Designing a nanobody against arylesterase

Arylesterase target: MMVAYGRRAALQKGLLLFATGAAAQNPAPIRLLALGDSLTAGYGLPRGEGFVPQLQAALVARGRAVRVLDGGVSGDTMAGGAARLDWAMADRPQAAMVALGGNDGLRGLPPPRMAEALESILSRLEARRIPTLLAGMHAPPNLGADYARSFHAVFTEASNRRPQLIFVPFFLEGVAGDRALNQADGIHPNPRGVAEMIRHILPATEQLLDRVASPPAG

Starting nanobody, numbered sequentially along the chain: EVQVVESGGGLVQPGGSLRLSCAASGFSSTSYIPLLGWYRQAPGNQHERVAIIDDDGNTKYPDSVKGRFTISRDNAKNTGYLQMNSLKSEDTAVYYCATIIQDPYYRAKDYWGQGTQVTVSS

Predicted starting complex, target first:
Amino acid sequence: MMVAYGRRAALQKGLLLFATGAAAQNPAPIRLLALGDSLTAGYGLPRGEGFVPQLQAALVARGRAVRVLDGGVSGDTMAGGAARLDWAMADRPQAAMVALGGNDGLRGLPPPRMAEALESILSRLEARRIPTLLAGMHAPPNLGADYARSFHAVFTEASNRRPQLIFVPFFLEGVAGDRALNQADGIHPNPRGVAEMIRHILPATEQLLDRVASPPAG
Amino acid sequence: EVQVVESGGGLVQPGGSLRLSCAASGFSSTSYIPLLGWYRQAPGNQHERVAIIDDDGNTKYPDSVKGRFTISRDNAKNTGYLQMNSLKSEDTAVYYCATIIQDPYYRAKDYWGQGTQVTVSS
Repeated sequence: MMVAYGRRAALQKGLLLFATGAAAQNPAPIRLLALGDSLTAGYGLPRGEGFVPQLQAALVARGRAVRVLDGGVSGDTMAGGAARLDWAMADRPQAAMVALGGNDGLRGLPPPRMAEALESILSRLEARRIPTLLAGMHAPPNLGADYARSFHAVFTEASNRRPQLIFVPFFLEGVAGDRALNQADGIHPNPRGVAEMIRHILPATEQLLDRVASPPAG
Repeated sequence: EVQVVESGGGLVQPGGSLRLSCAASGFSSTSYIPLLGWYRQAPGNQHERVAIIDDDGNTKYPDSVKGRFTISRDNAKNTGYLQMNSLKSEDTAVYYCATIIQDPYYRAKDYWGQGTQVTVSS
């Protein structure tokens, strides 16, 4: 719902019948929300070289009728994403990719607070019947093993509770720690790093899109 | 109490311009606004996002307003703006400002204004 203060979104169902005999139209693209932070927003990258444009291009190259909606906000935490989820719903997404938590880890924020926010995001997407892919994160290694374990457990436990959630355990798999794939700050991917992120996430993303086209039986 | 107040709406002819303002107040000086946006709702329609801006100044617009609308913000005044140019009758709507306010304990919540009417009519 776009406006949370007691307002209700009116979901208009329109059956629009056009004259027969028109040339066949391409199917309307599936609206895929990419809810995320600077990794999703493409921080520091030239236009067209960030995660959302590269994902869009890769899916189109795979023959998918999709529009990737850029829901990336640099610096955002899991709580920030939860607070703005209804803003993202104004675009009426049919599927969602959730890739947050990196900033929670960089700031050493409490994993239970991140878990509460993630639960809010996932339950609200479920209530709208939006198939969801969760891309997990790891904490920076310097925060200690107990923090790292608790941090990652937020993602794995959310996935364990939700059999229909598509889960990619680590959004930066194959990219984190590789200087050739990151910008000078060592934490934001360069365009080659983004391409590797796309290669990594693409099979799960196609699985997600298949669920919109062919919802699971009951 | 947190308040978000819009102003600057009104009646304008097609092709005209308006500048909307959004003032946020009533929160601690240790809190900040990571995200500010403008939404609109015409009678009988769902809400539509028309602009968002983060605290680094990055902006996003839907195709329906891109090139005509410009969002900006003044962080020192906790105020956002929407410059609307080349207005069309389909831009007629109630325009709402929305903010995310984050406190030093990393709790974040959205706050919405009551809306300001924009009417584009010849």

All structures and binding effects described here come from computation, not from measurement.

What does S28A/I100V do to the starting design? The binder's Ser28, in CDR1, has no lasting contact, while Ile100, in CDR3, rests against target Ala83, Arg84 and Trp87.

Prediction: The modelled interaction gets weaker, and the start remains the working design. The variant has no reliable pose. Valine is a carbon shorter and may fill this helical patch less well, though S28A could also be responsible.

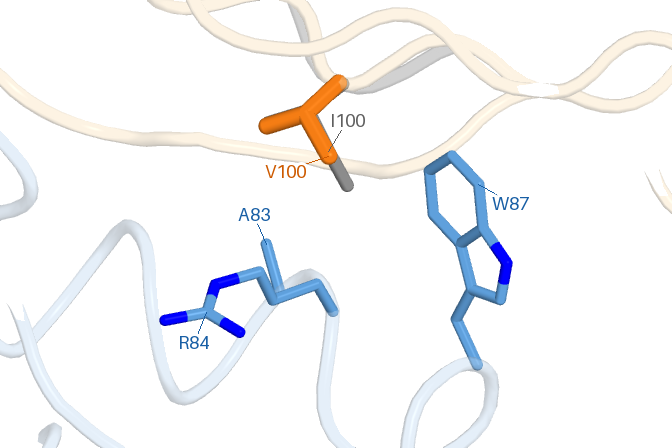
I100V beside target Ala83, Arg84 and Trp87, with the old side chain gray, the new one orange and target residues blue. In every panel, a dashed line is a polar contact in that particular model; the text counts only contacts that most of the models share.

How does K109E/D110S fare in CDR3? Binder Lys109 grazes target Ala83, and Asp110 both leans on and hydrogen-bonds to target Trp87.

Prediction: The modelled interaction gets stronger, so both edits enter the working design. Glu109 still only grazes Ala83, and Ser110 keeps the hydrogen bond without the packing. Framework Gln46 loses its hydrogen bond to target Arg92. These contacts do not explain the gain.

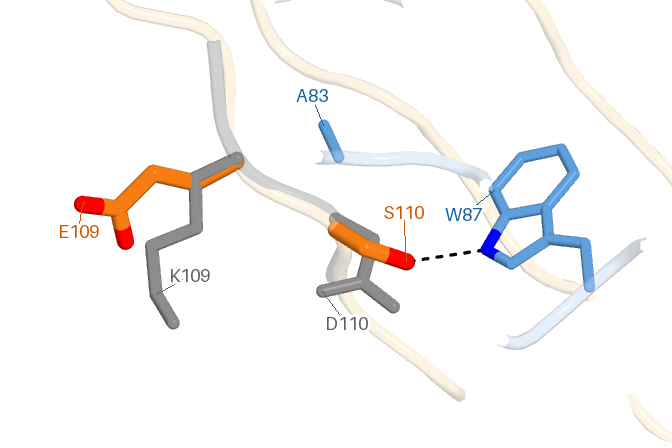
K109E/D110S with target Ala83 and Trp87.

What follows from Y106F/E109D? In CDR3, Tyr106 now brushes target Ala79, and Glu109 brushes target Ala83.

Prediction: The pair weakens the modelled interaction and is dropped. Phe106 settles against target Leu109 and Pro110, Asp109 still brushes Ala83, and binder Gln46 regains its bond to target Arg92. Added contacts evidently need not mean a better design, and the cause of the loss is unclear.

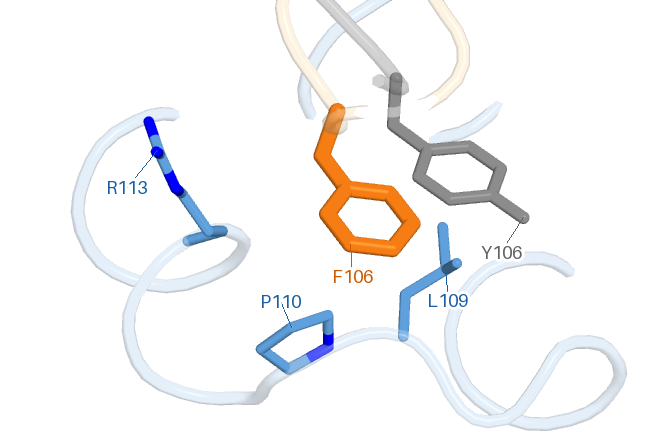
Y106F with target Leu109, Pro110 and Arg113.

What is the effect of Q102R/S110Q? CDR3 Gln102 has no steady partner, while Ser110 hydrogen-bonds to target Trp87.

Prediction: The modelled interaction becomes much weaker, with no dependable pose, and the working design stands. Glutamine may be too long to bond where serine does, but this variant cannot separate the edits.

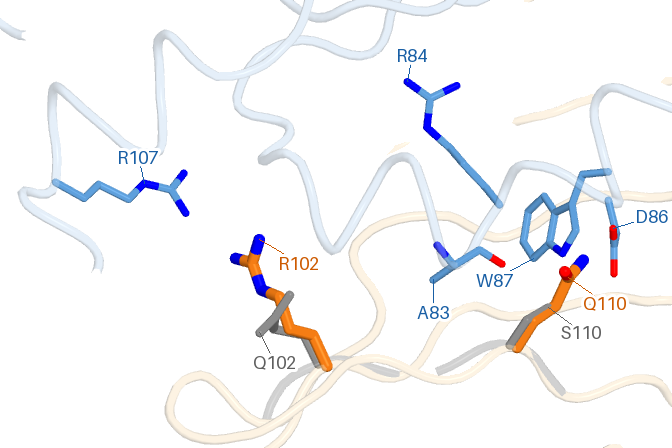
Q102R/S110Q laid onto the earlier design's pose, with target Ala83, Arg84, Asp86, Trp87 and Arg107.

What happens with L35I alone? Leu35, in CDR1, nestles against target Val73, Arg84 and Trp87.

Prediction: A weaker modelled interaction results, so leucine stays. The variant cannot be placed with confidence. Isoleucine is the same size but branches nearer the backbone, which suggests that shape matters here as well as hydrophobicity.

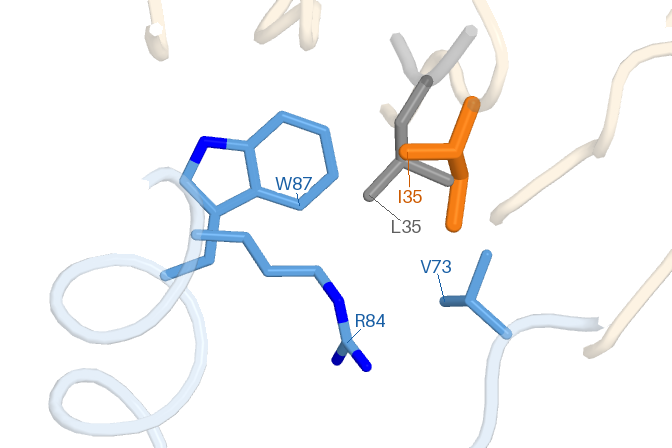
L35I with target Val73, Arg84 and Trp87.

How does L36I/A108V compare with the working design? CDR1 Leu36 skims target Trp87, and CDR3 Ala108 sits against target Ala79.

Prediction: The modelled interaction is much weaker, and neither edit is kept. No trustworthy pose emerges. Valine might crowd a spot that suits alanine, or isoleucine might disturb the nanobody's own packing.

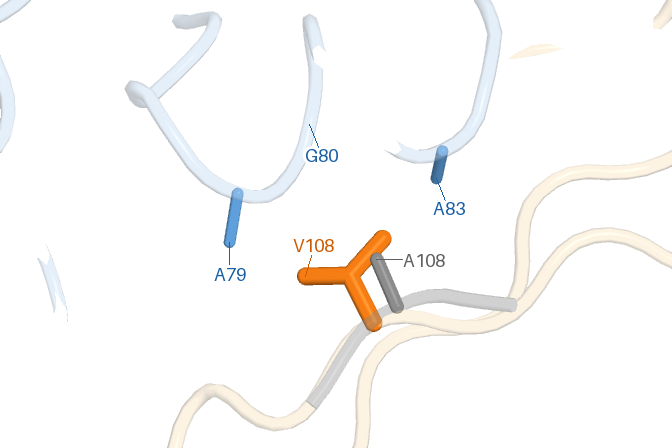
A108V with target Ala79, Gly80 and Ala83.

What about I100V/A108Q? Binder Ile100 covers target Ala83, Arg84 and Trp87, and Ala108 meets target Ala79.

Prediction: These edits greatly weaken the modelled interaction, leave the pose uncertain and are discarded. Shortening Ile100 and enlarging Ala108 have each accompanied a loss before, hinting at a close fit against the helix, although neither has been tested alone.

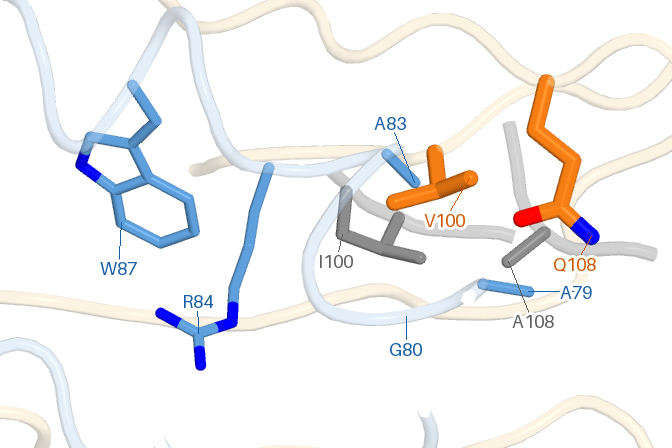
I100V/A108Q with target Ala79, Gly80, Ala83, Arg84 and Trp87.

What does P34K/R107Y change? Neither the binder's Pro34, in CDR1, nor its Arg107, in CDR3, holds a steady contact with the target.

Prediction: The modelled interaction gets much stronger, and this variant becomes the working design. Lys34 hydrogen-bonds to the backbone of target Ser74, and Tyr107 lies against target Arg113. Nearby, the backbone of binder Tyr105 hydrogen-bonds to Arg113, while binder Tyr106 rests on target Thr77 and hydrogen-bonds to target Arg107. The gain probably reflects this wider hold on the target, but the credit cannot be divided between the edits.

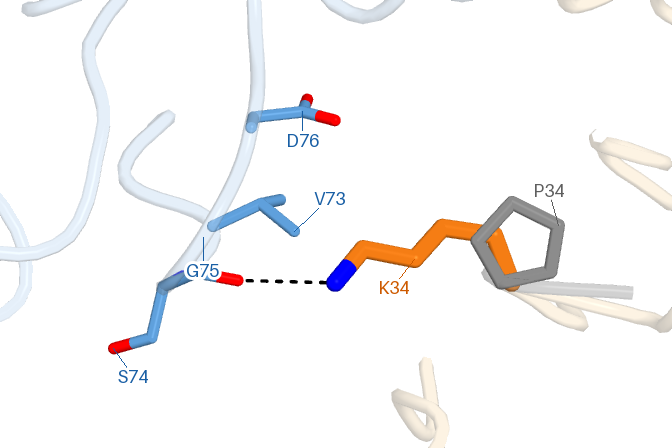
P34K with target Val73, Ser74, Gly75 and Asp76.

Where does P104E/S110N lead? CDR3 Pro104 has no regular contact, and Ser110 hydrogen-bonds to target Trp87.

Prediction: The modelled interaction is essentially unchanged, so the working design is retained. Glu104 finds no steady partner, while Asn110 keeps the hydrogen bond and adds packing against Trp87. Position 110 seems to accept either small, neutral, polar side chain.

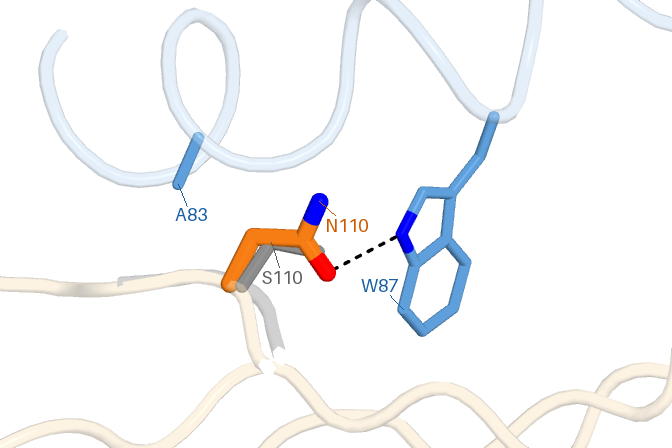
S110N with target Ala83 and Trp87.

What does Q102R do by itself? Binder Gln102 still lacks a lasting contact.

Prediction: It strengthens the modelled interaction and is carried forward. Arg102 forms a salt bridge with target Asp76 and a hydrogen bond to the backbone of target Gly75. Its reach and positive charge likely suit this acidic spot in the loop. The earlier loss with Q102R/S110Q now points toward Gln110, though the surrounding design has changed since.

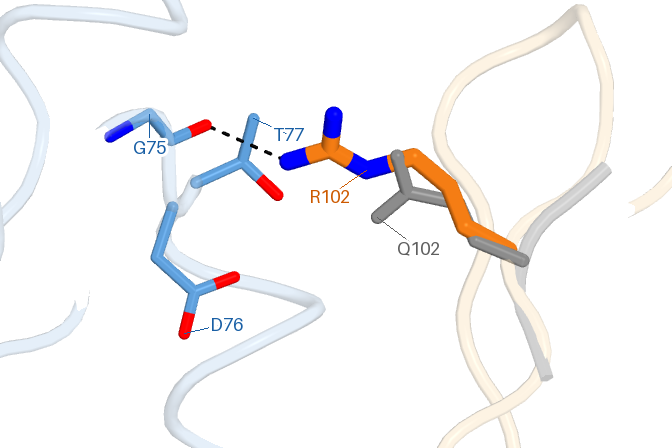
Q102R with target Gly75, Asp76 and Thr77.

How does T99K/R102L turn out? CDR3 Thr99 lightly touches target Trp87, and Arg102 bonds to target Gly75 and Asp76.

Prediction: The modelled interaction weakens sharply, with no reliable pose, and the edits are set aside. Leucine cannot reproduce arginine's polar bonds, a plausible cost, and a long, charged Lys99 may add to it.

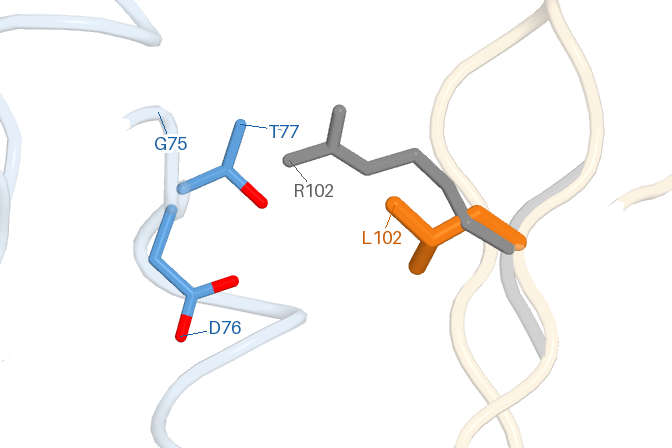
R102L with target Gly75, Asp76 and Thr77.

What comes of Y106V? Binder Tyr106 lies against target Thr77, Arg107 and Leu109, and hydrogen-bonds to that arginine.

Prediction: With valine the modelled interaction is weaker, so tyrosine remains. Val106 meets target Arg113, which binder Tyr107 no longer rests on. Binder Arg102 trades its hydrogen bond with target Gly75 for one with Thr77, and binder Tyr105 picks up target Leu109 and Pro110. The large, hydroxyl-bearing ring at 106 probably helps hold CDR3 in a more favorable arrangement.

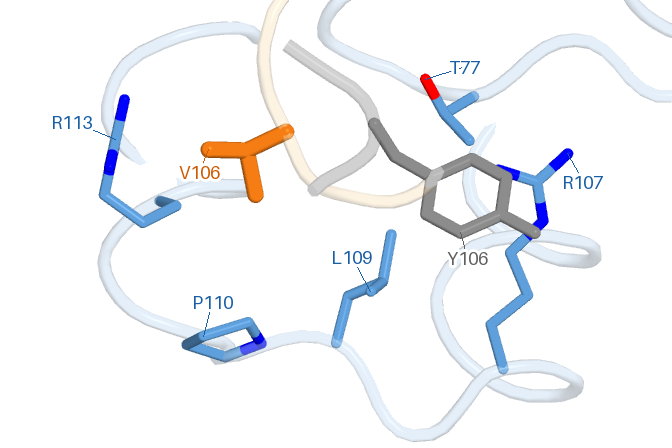
Y106V with target Thr77, Arg107, Leu109, Pro110 and Arg113.

What is the result of L35W/K60Q? Binder Leu35 contacts target Val73 and Trp87. Lys60, in CDR2, lies against target Asp70, forms a salt bridge with it, and hydrogen-bonds to the target backbone at Asp70 and Gly72.

Prediction: The modelled interaction gets far weaker, no pose is convincing, and the working design holds. Tryptophan may be too bulky for leucine's place, and glutamine lacks the charge for a salt bridge. Either could account for the loss.

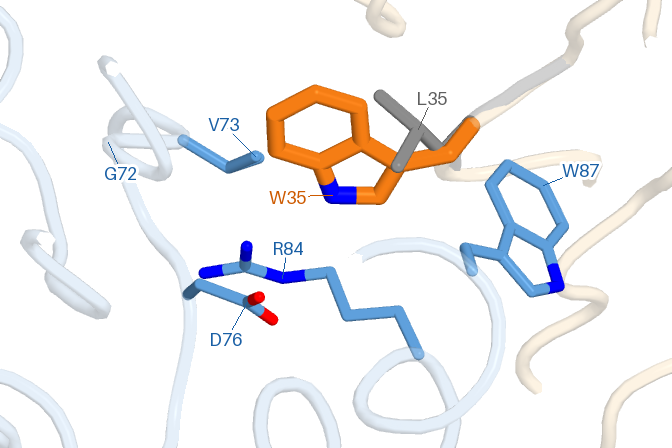
L35W laid onto the earlier design's pose, with target Gly72, Val73, Asp76, Arg84 and Trp87.

How does the interface respond to A98L? Ala98, at the base of CDR3, sits against target Trp87.

Prediction: This edit makes the modelled interaction much weaker and is not adopted. There is no dependable pose to inspect, but leucine probably takes up room that the target's indole ring needs.

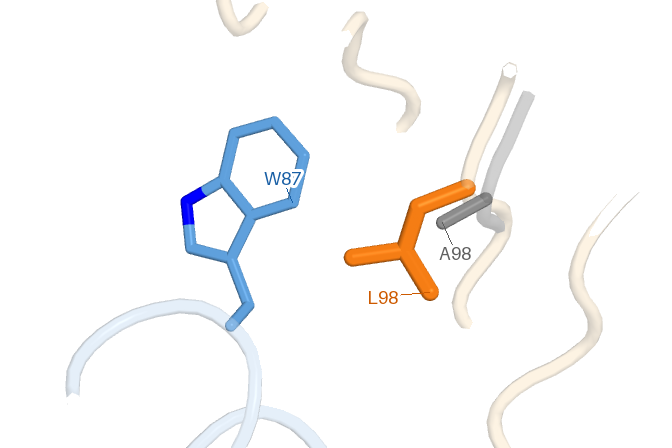
A98L with target Trp87.

What does L36F/T99F bring? Binder Leu36 and Thr99 each make only glancing contact with target Trp87.

Prediction: The modelled interaction is far weaker, and the pair is left out. Both phenylalanines still only skim Trp87. Binder Leu35 gains packing with target Arg84, as does binder Ile52 with Trp87. However, binder Lys60 loses its packing against target Asp70, and Tyr106 loses both its packing and its hydrogen bond with target Arg107. The added bulk may shift the binder away from those partners.

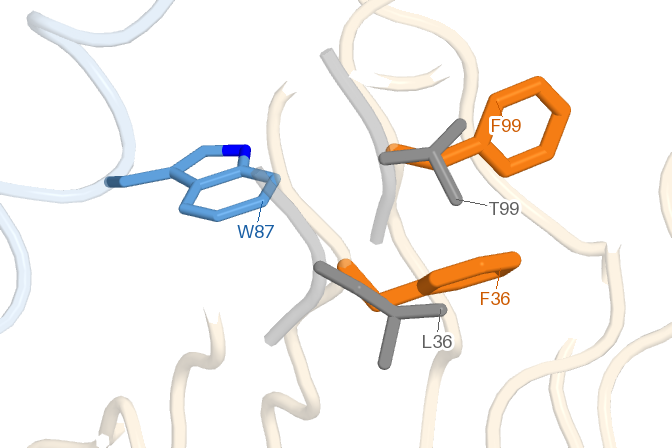
L36F/T99F with target Trp87.

The best design overall carries P34K/Q102R/R107Y/K109E/D110S, with a confidently predicted interface and a much stronger modelled interaction than the start.

Final sequence: EVQVVESGGGLVQPGGSLRLSCAASGFSSTSYIKLLGWYRQAPGNQHERVAIIDDDGNTKYPDSVKGRFTISRDNAKNTGYLQMNSLKSEDTAVYYCATIIRDPYYYAESYWGQGTQVTVSS

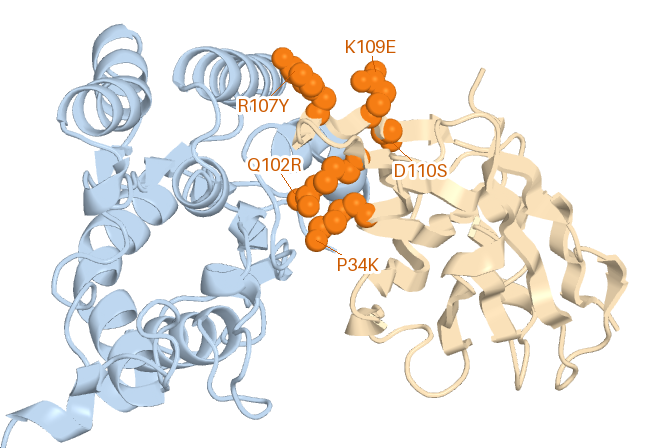
The whole final complex, with the target pale blue, the binder pale orange and side chains that differ from the start as orange spheres.

The predictions favor a binder that fits closely around target Trp87, using Leu35, Ala98, Ile100 and the framework aromatics Tyr39 and Trp112, with a small, neutral hydrogen-bonding residue at 110. Around this core they favor positive side chains: Arg49, Lys60 and Arg102 pair with target Asp91, Asp70 and Asp76, respectively, while Lys34 reaches the backbone of target Ser74. Binder Tyr106 and Tyr107 extend the interface to target Thr77, Arg107, Leu109 and Arg113.

On the binder, single edits argue against isoleucine at 35, bulk at 98 and valine at 106. Paired edits suggest, less certainly, avoiding replacement of Leu36, shortening of Ile100, larger residues at 35, 99 or 108, glutamine at 110, and loss of the positive charge at 60 or 102.